# Fitting a helical minibinder to ArsC

How does a small protein grip a surface where oily side chains lie among charges and exposed backbone? This site on the protein ArsC posed that problem: covering hydrocarbon is favorable, but taking water away from a polar group carries a cost.

The target sequence: MEKKIKVLFVCVHNSARSQMAEAFLNELGSEFFFAESAGLEAGTLNPLAVAVMKEEGIDISNNKTKSAFDFFKQGKLYHYVITVCDESSKERCPLFPGITKRIHWSFDDPSSLTGSEEEKLEKTRQIRDHIKAAVEDFIRNVK

The starting binder, 65 residues long: SLENASPEEQRELMTDFLKDLIKMLKMYKVPKEEALELFDFRSKRYGVDEDLYRELREELIKVYQ

A model of the two together, with the target as the first chain:
Amino acid sequence: MEKKIKVLFVCVHNSARSQMAEAFLNELGSEFFFAESAGLEAGTLNPLAVAVMKEEGIDISNNKTKSAFDFFKQGKLYHYVITVCDESSKERCPLFPGITKRIHWSFDDPSSLTGSEEEKLEKTRQIRDHIKAAVEDFIRNVK
Amino acid sequence: SLENASPEEQRELMTDFLKDLIKMLKMYKVPKEEALELFDFRSKRYGVDEDLYRELREELIKVYQ
């Protein structure tokens, strides 16, 4: 079925938040949605994101990080563009031009976390749970 | 859709698109020559009126001053 609702999740590096959102939407909403993710830069996949997603039974360890500008040049079109940057920080959340519905979700950046490895993992787990809840809500409200 | 929009709505949508394109080109630090080429290509493809094209192209050029 080629009639799925196309969604792009965007953050700065495409290393954690947008990757987790993409994975949840494809896992939980694949009947109606097709998700991709990209960033201002193609950063490095965050191992904490990989670990907490594995706890959900979702393996993102082989995902590539991608540039939103490259997607734009390729002519990719989306029904929704959802930015997942932290509004309380000075992050320059990227823009994706198009006639599209725009949504903004504010999540903390796992790459800026401090503390022991155990503390960073727990905080990343909380960010994951917030992203999952937002994706579940999106599925309920858009389908 | 764009097809069903009034001429005024179409102009507003295209203005918003081109302004967003300028912001993207600036944010991603696209080299000036590539940025102008992409802007010109997208403007021609969507049939943007000459006054709007000229105005927004000048805004893009100012990004590189």
């Amino acid at each position: 079925m080629e009639k799925k609702i196309k969604v792009l999740f965007v953050c700065v590096h495409n290393s954690a938040r947008s990757q987790m959102a993409e994975a949840f939407l494809n896992e939980l909403g694949s009947e109606f949605f097709f998700a991709e993710s990209a960033g201002l830069e193609a950063g490095t996949l965050n191992p904490l994101a990989v670990a907490v997603m594995k706890e959900e039974g979702i393996d993102i360890s082989n995902n590539k990080t991608k540039s939103a500008f490259d997607f734009f040049k390729q002519g990719k079109l989306y029904h929704y563009v959802i930015t997942v940057c932290d509004e309380s920080s000075k992050e320059r959340c990227p823009l994706f031009p198009g006639i599209t519905k725009r949504i903004h979700w504010s999540f903390d950046d796992p790459s800026s976390l401090t503390g022991s490895e155990e503390e960073k993992l727990e905080k990343t787990r909380q960010i994951r749970d917030h992203i999952k809840a937002a994706v579940e809500d999106f599925i309920r409200n858009v389908k | 859709s764009l097809e069903n929009a009034s001429p005024e709505e179409q102009r507003e949508l295209m203005t918003d698109f081109l302004k967003d394109l300028i912001k993207m080109l600036k944010m991603y630090k696209v080299p000036k020559e590539e940025a102008l080429e992409l802007f010109d290509f997208r403007s021609k493809r969507y049939g943007v009126d000459e006054d709007l094209y000229r105005e927004l192209r000048e805004e893009l050029i100012k990004v590189y001053q």

Each round tested a swap on the best design so far, the baseline. All structures and outcomes were computed by modelling the interface, and none was measured.

## 1. L25I

Binder L25, in the first helix, touched target F69. Following L25I, the binder was predicted to bind about as tightly as the baseline. Isoleucine made no lasting contact, suggesting that this one mattered little. Leucine stayed.

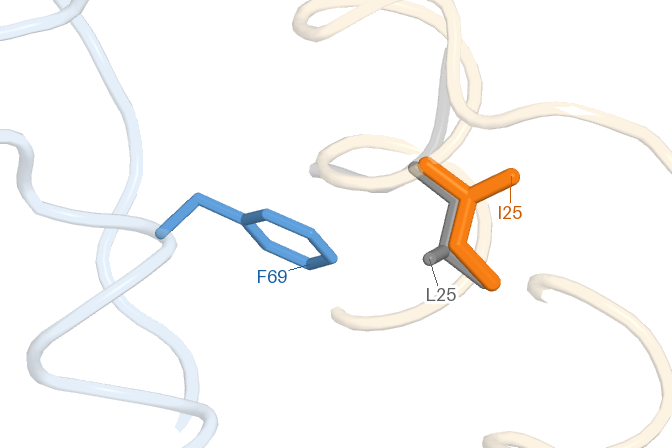
L25I beside target F69, with the old side chain gray, the new one orange and the target's residues blue. Each close-up shows one of several predicted models, with close polar atoms joined by dashes; a bond that most other predictions lack is treated as absent in the text.

## 2. E34H

Binder E34, in the second helix, formed a salt bridge with target K73. With E34H in place, predicted binding was weaker. Histidine found no regular partner and, being mostly neutral, probably could not replace the attraction to lysine. Glutamate was kept.

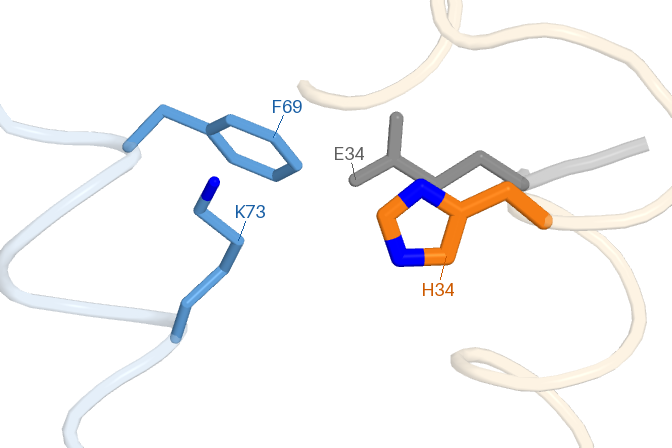
E34H with target F69 and K73.

## 3. D20E

In the first helix, binder D20 lay against target L95 and P97 and paired with target R102. The D20E variant performed like the baseline in the model. Glutamate kept the salt bridge and P97 but left L95. Its extra reach apparently offered no advantage, and aspartate remained.

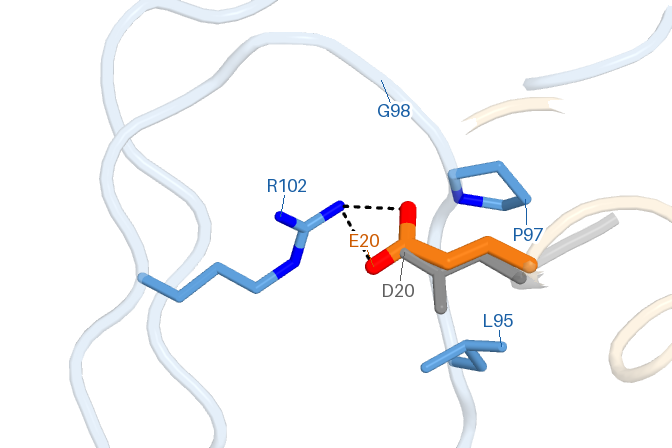
D20E among target L95, P97, G98 and R102.

## 4. F17Q

Binder F17, also in the first helix, covered target F72, P97 and G98. Following F17Q, the binder was expected to bind less tightly. Glutamine retained only G98, hydrogen bonding to its backbone. That bond probably did not repay the lost hydrophobic cover, and the swap was dropped.

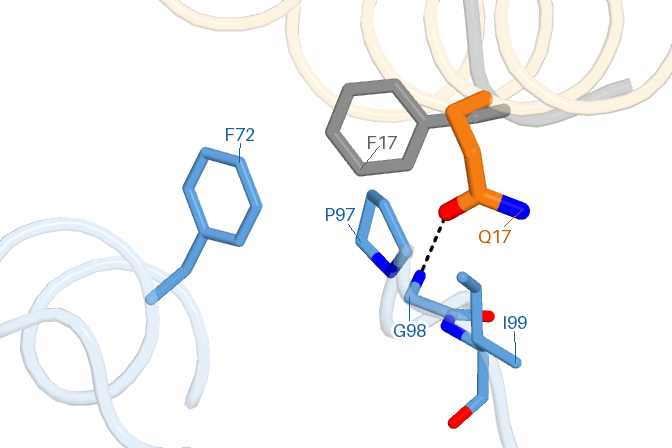
F17Q near target F72, P97, G98 and I99.

## 5. L21A

Binder L21 rested on target F72 from the first helix. With L21A in place, computed binding was stronger. Alanine still reached F72, while binder Y28 gained a hydrogen bond to the backbone of target L40, and binder L13 and L38 met target I99 and K73, respectively. Some neighboring contacts disappeared, but the smaller side chain may have let the helices settle better. L21A entered the baseline.

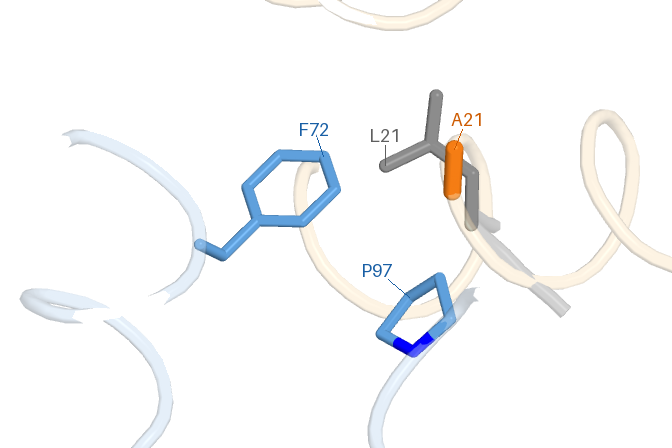
L21A with target F72 and P97.

## 6. M27R

Late in the first helix, binder M27 touched target L40. Assessed in the model, M27R fell far short of the baseline. The binder could no longer be placed reliably, so there were no contacts to read. A charge may be costly beside that leucine. Methionine stayed.

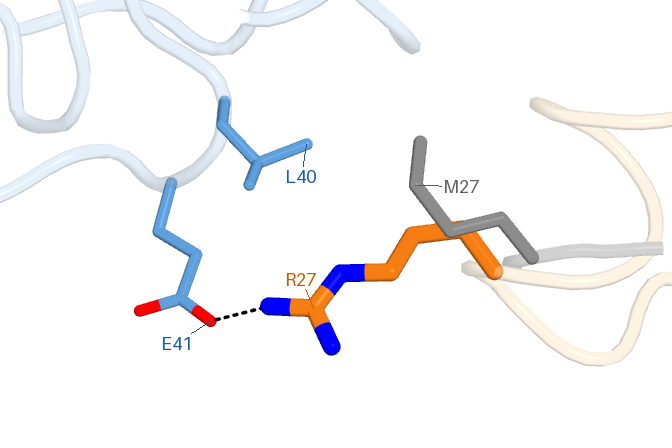
M27R beside target L40 and E41.

## 7. L13F

Binder L13, in the first helix, leaned on target I99. Following L13F, the binder was predicted to bind far less tightly. Phenylalanine made no consistent contact, and binder F41 and R42 lost contacts with target G75. The ring was perhaps too bulky here, and it was discarded.

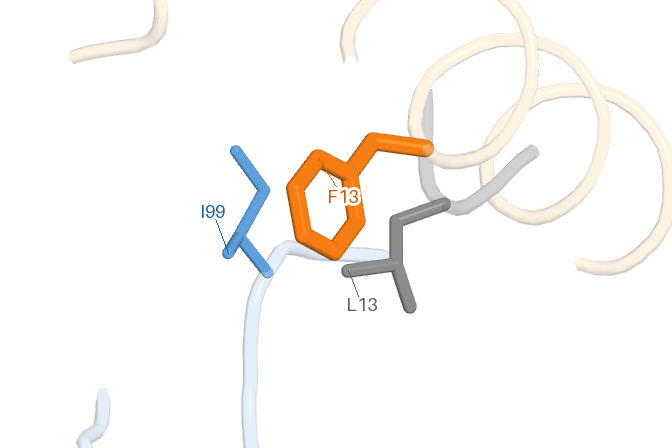
L13F next to target I99.

## 8. F17Q

In the baseline carrying A21, binder F17 touched target P97, G98 and I99. With F17Q in place on this background, predicted binding was much weaker. Glutamine kept G98 and I99 but lost P97, as it had before, suggesting that a ring against this proline was valuable. F17 remained.

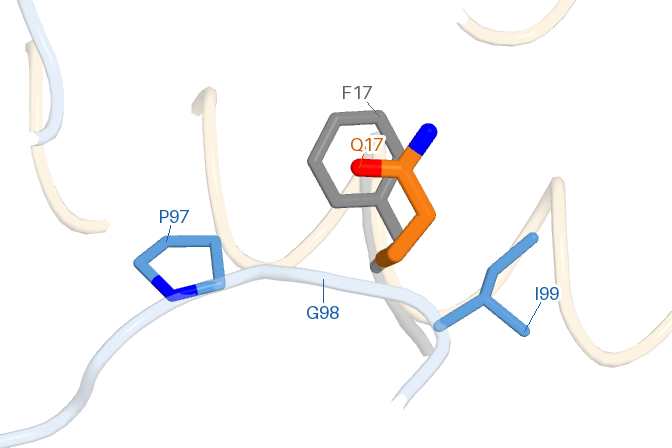
F17Q along target P97, G98 and I99.

## 9. D20Y

Binder D20 now sat against target L95 and P97. When D20Y was assessed, the modelled binder greatly underperformed the baseline, and its position on the target became uncertain. Since glutamate had been tolerated, either tyrosine's bulk or the missing charge near target R102 could have been responsible. Aspartate stayed.

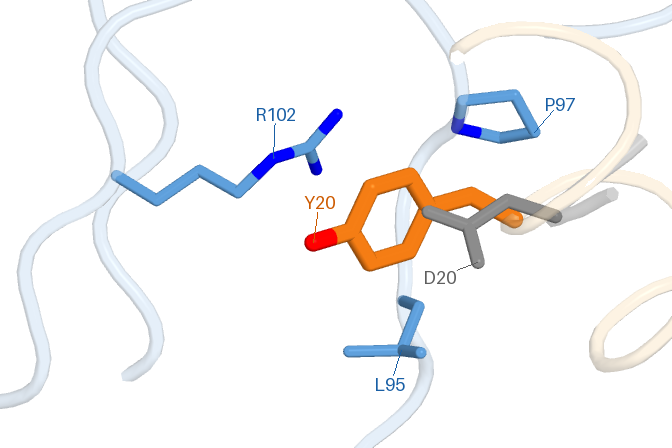
D20Y with target L95, P97 and R102.

## 10. L38F

From the second helix, binder L38 contacted target F69 and K73. Following L38F, the binder was expected to bind much less tightly. The ring met target F72 and K73, the binder shifted, and its Y28 lost the hydrogen bond to target L40. Making room for the ring probably disturbed the wider fit. Leucine was retained.

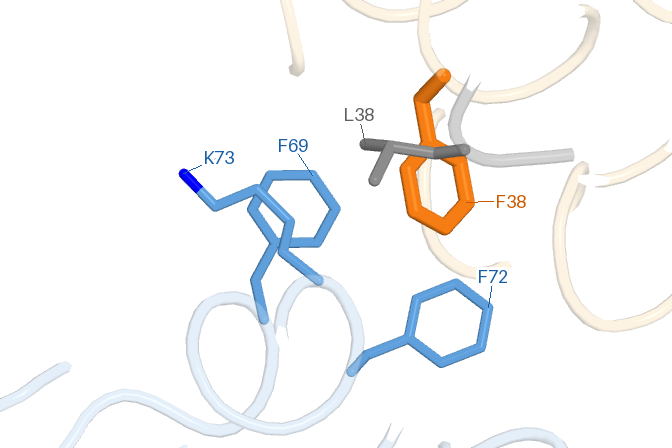
L38F facing target F69, F72 and K73.

## 11. R42H

Binder R42, in the second helix, hydrogen bonded to the target backbone at F72, G75 and K76. With R42H in place, computed binding was about the same. Histidine held only F72, while binder K23 and M24 picked up target L95 and F96, respectively, possibly offsetting the losses. The baseline kept arginine.

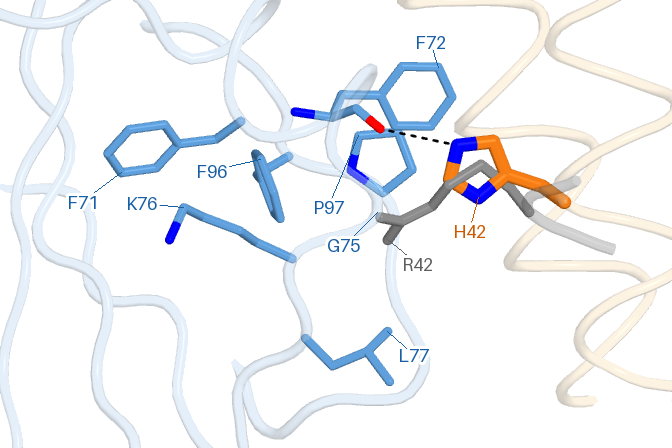
R42H amid target F72, G75, K76 and their neighbors.

## 12. R45E

Further along that helix, binder R45 touched target G75 and L77 and hydrogen bonded to the G75 backbone. On assessment, R45E was predicted to bind far worse than the baseline. No dependable arrangement of the complex emerged. Glutamate cannot donate a hydrogen bond, and its charge may have been unwelcome near backbone oxygens. The swap was dropped.

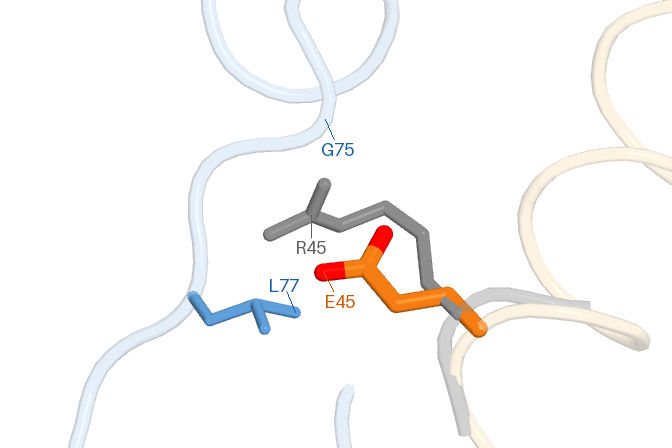
R45E laid onto the earlier design's pose, beside target G75 and L77.

## 13. R45Q

Binder R45 therefore still held target G75 and L77. Following R45Q, the binder was predicted to bind more tightly. Glutamine preserved both contacts and the backbone hydrogen bond, while binder F17 regained target F72 and binder A21 moved from target F72 to P97. Together with R45E, this suggested that the position needed a hydrogen bond donor but no positive charge. R45Q was carried forward.

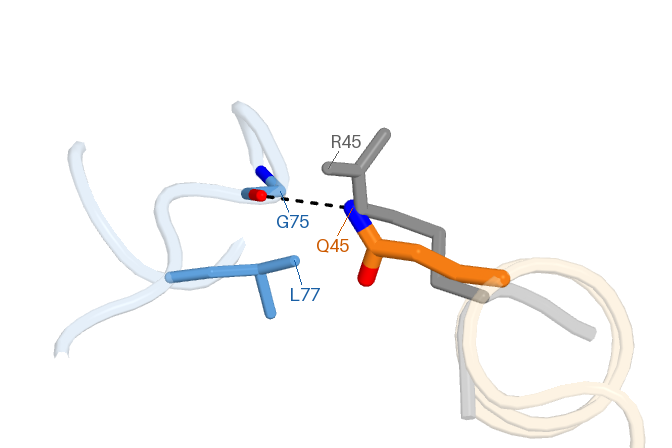
R45Q with target G75 and L77.

## 14. L13I

Binder L13 still lay against target I99. With L13I in place, modelled binding roughly matched the baseline. Isoleucine kept that contact, although binder Y46 lost its hydrogen bond to the same residue's backbone. A leucine-sized group apparently fitted where phenylalanine had not. L13 stayed.

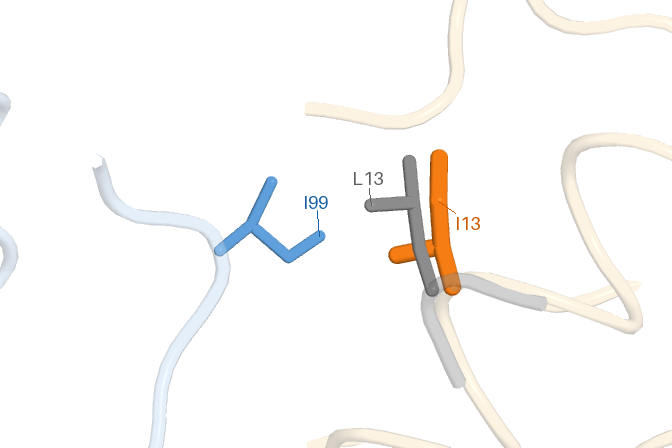
L13I beside target I99.

## 15. M14R

Binder M14, in the first helix, only grazed target I99. Assessed computationally, M14R performed like the baseline. Arginine was just as peripheral, so its charge could probably remain in water. The swap was not adopted.

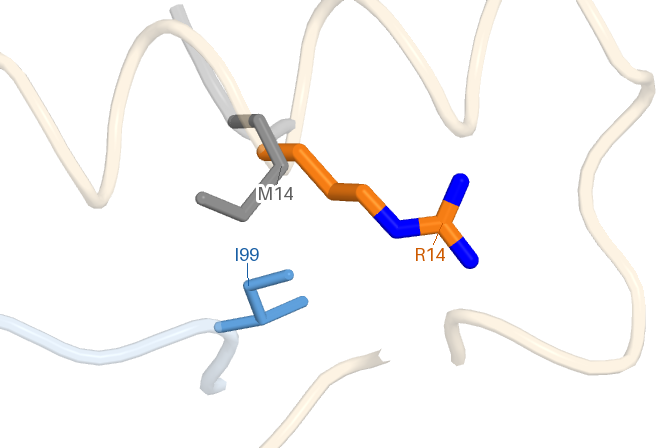
M14R near target I99.

## 16. A21G

The methyl group of binder A21 now touched target P97. Following A21G, the binder was expected to bind far less tightly, and the model could not settle on a placement. Glycine removes that methyl and tends to destabilize helices, either of which might explain why trimming leucine helped only as far as alanine. A21 remained.

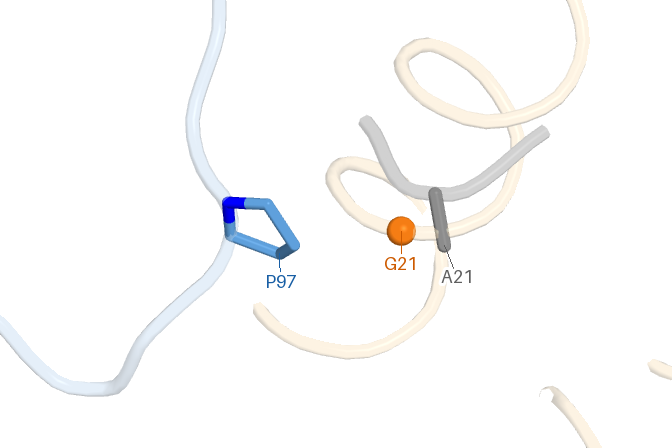
A21G next to target P97.

## 17. L38P

Binder L38 by now contacted target F72 and K73. With L38P in place, predicted binding was little changed. Proline kept both and added target F69, though binder Y28 and R42 lost hydrogen bonds to the target backbone. Compactness may have suited this spot, but the contacts did not explain why a helix breaker was tolerated. Leucine stayed.

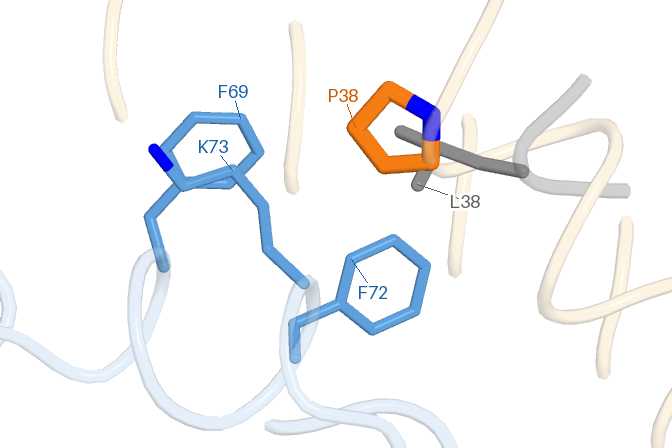
L38P with target F69, F72 and K73.

## 18. Y46W

Binder Y46, in the second helix, touched target L77 and I99 and hydrogen bonded to the I99 backbone. Once assessed, Y46W underperformed the baseline in the prediction. Tryptophan still touched I99 but lost both L77 and the bond, suggesting that tyrosine's shape and hydroxyl fitted better. Tyrosine was kept.

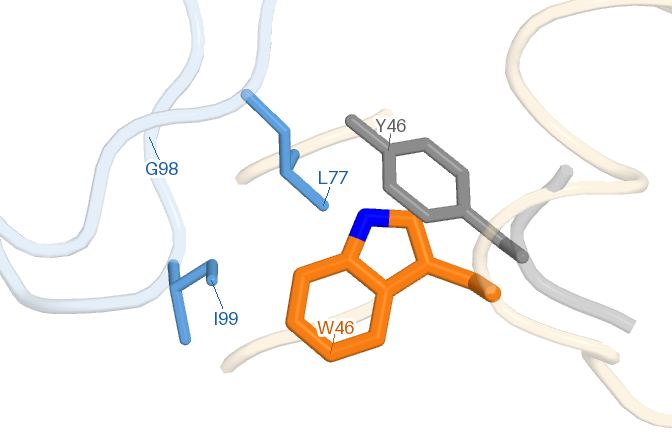
Y46W among target L77, G98 and I99.

## 19. M24F

Binder M24 reached from the first helix to target F69, F72, L95 and P97. Following M24F, the binder was predicted to bind more tightly. Phenylalanine kept those partners and added target A68 and F96. Its broad, rigid ring probably filled this aromatic patch more completely, and the swap was retained.

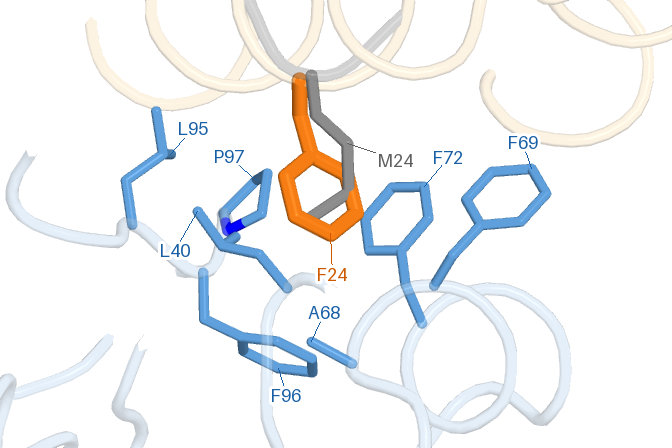
M24F surrounded by target A68, F69, F72, L95, F96 and P97.

## What the predictions favored

The best design overall carried L21A/M24F/R45Q. Its interface was modelled with confidence, and its predicted binding was far better than that of the starting design.

The final sequence: SLENASPEEQRELMTDFLKDAIKFLKMYKVPKEEALELFDFRSKQYGVDEDLYRELREELIKVYQ

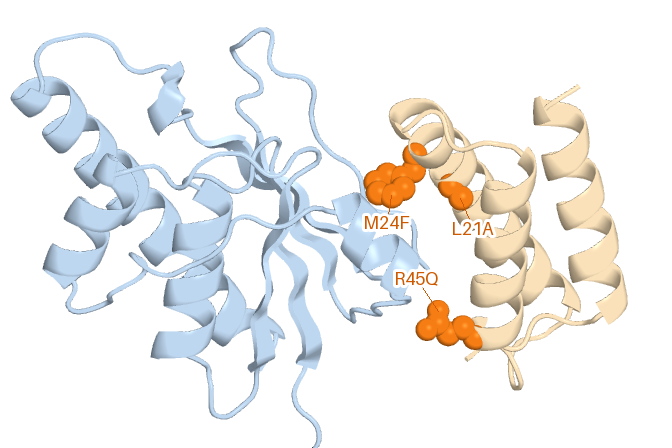
The final complex, with the target pale blue, the binder pale orange and the side chains changed by L21A/M24F/R45Q as orange spheres.

The predictions favored a hydrophobic center, with binder F17 and F24 covering the target around F72 and P97, and a small alanine at binder position 21. Around that center, they favored nonaromatic, oily side chains at binder positions 13, 27 and 38, facing target I99, L40 and the F69 helix, respectively.

At the rim, the preferred design offered hydrogen bonds to the target backbone from binder Y28, R42, Q45 and Y46. It also kept acids at binder position 20, paired with target R102, and position 34, whose early salt bridge to target K73 was absent from the final model.

The predictions argued against large rings at binder positions 13, 20 and 38, glutamine at 17, glycine at 21, arginine at 27, histidine at 34, negative charge at 45 and tryptophan at 46. Of the positions tested, only 24, facing the target's cluster of phenylalanines, rewarded a new aromatic ring.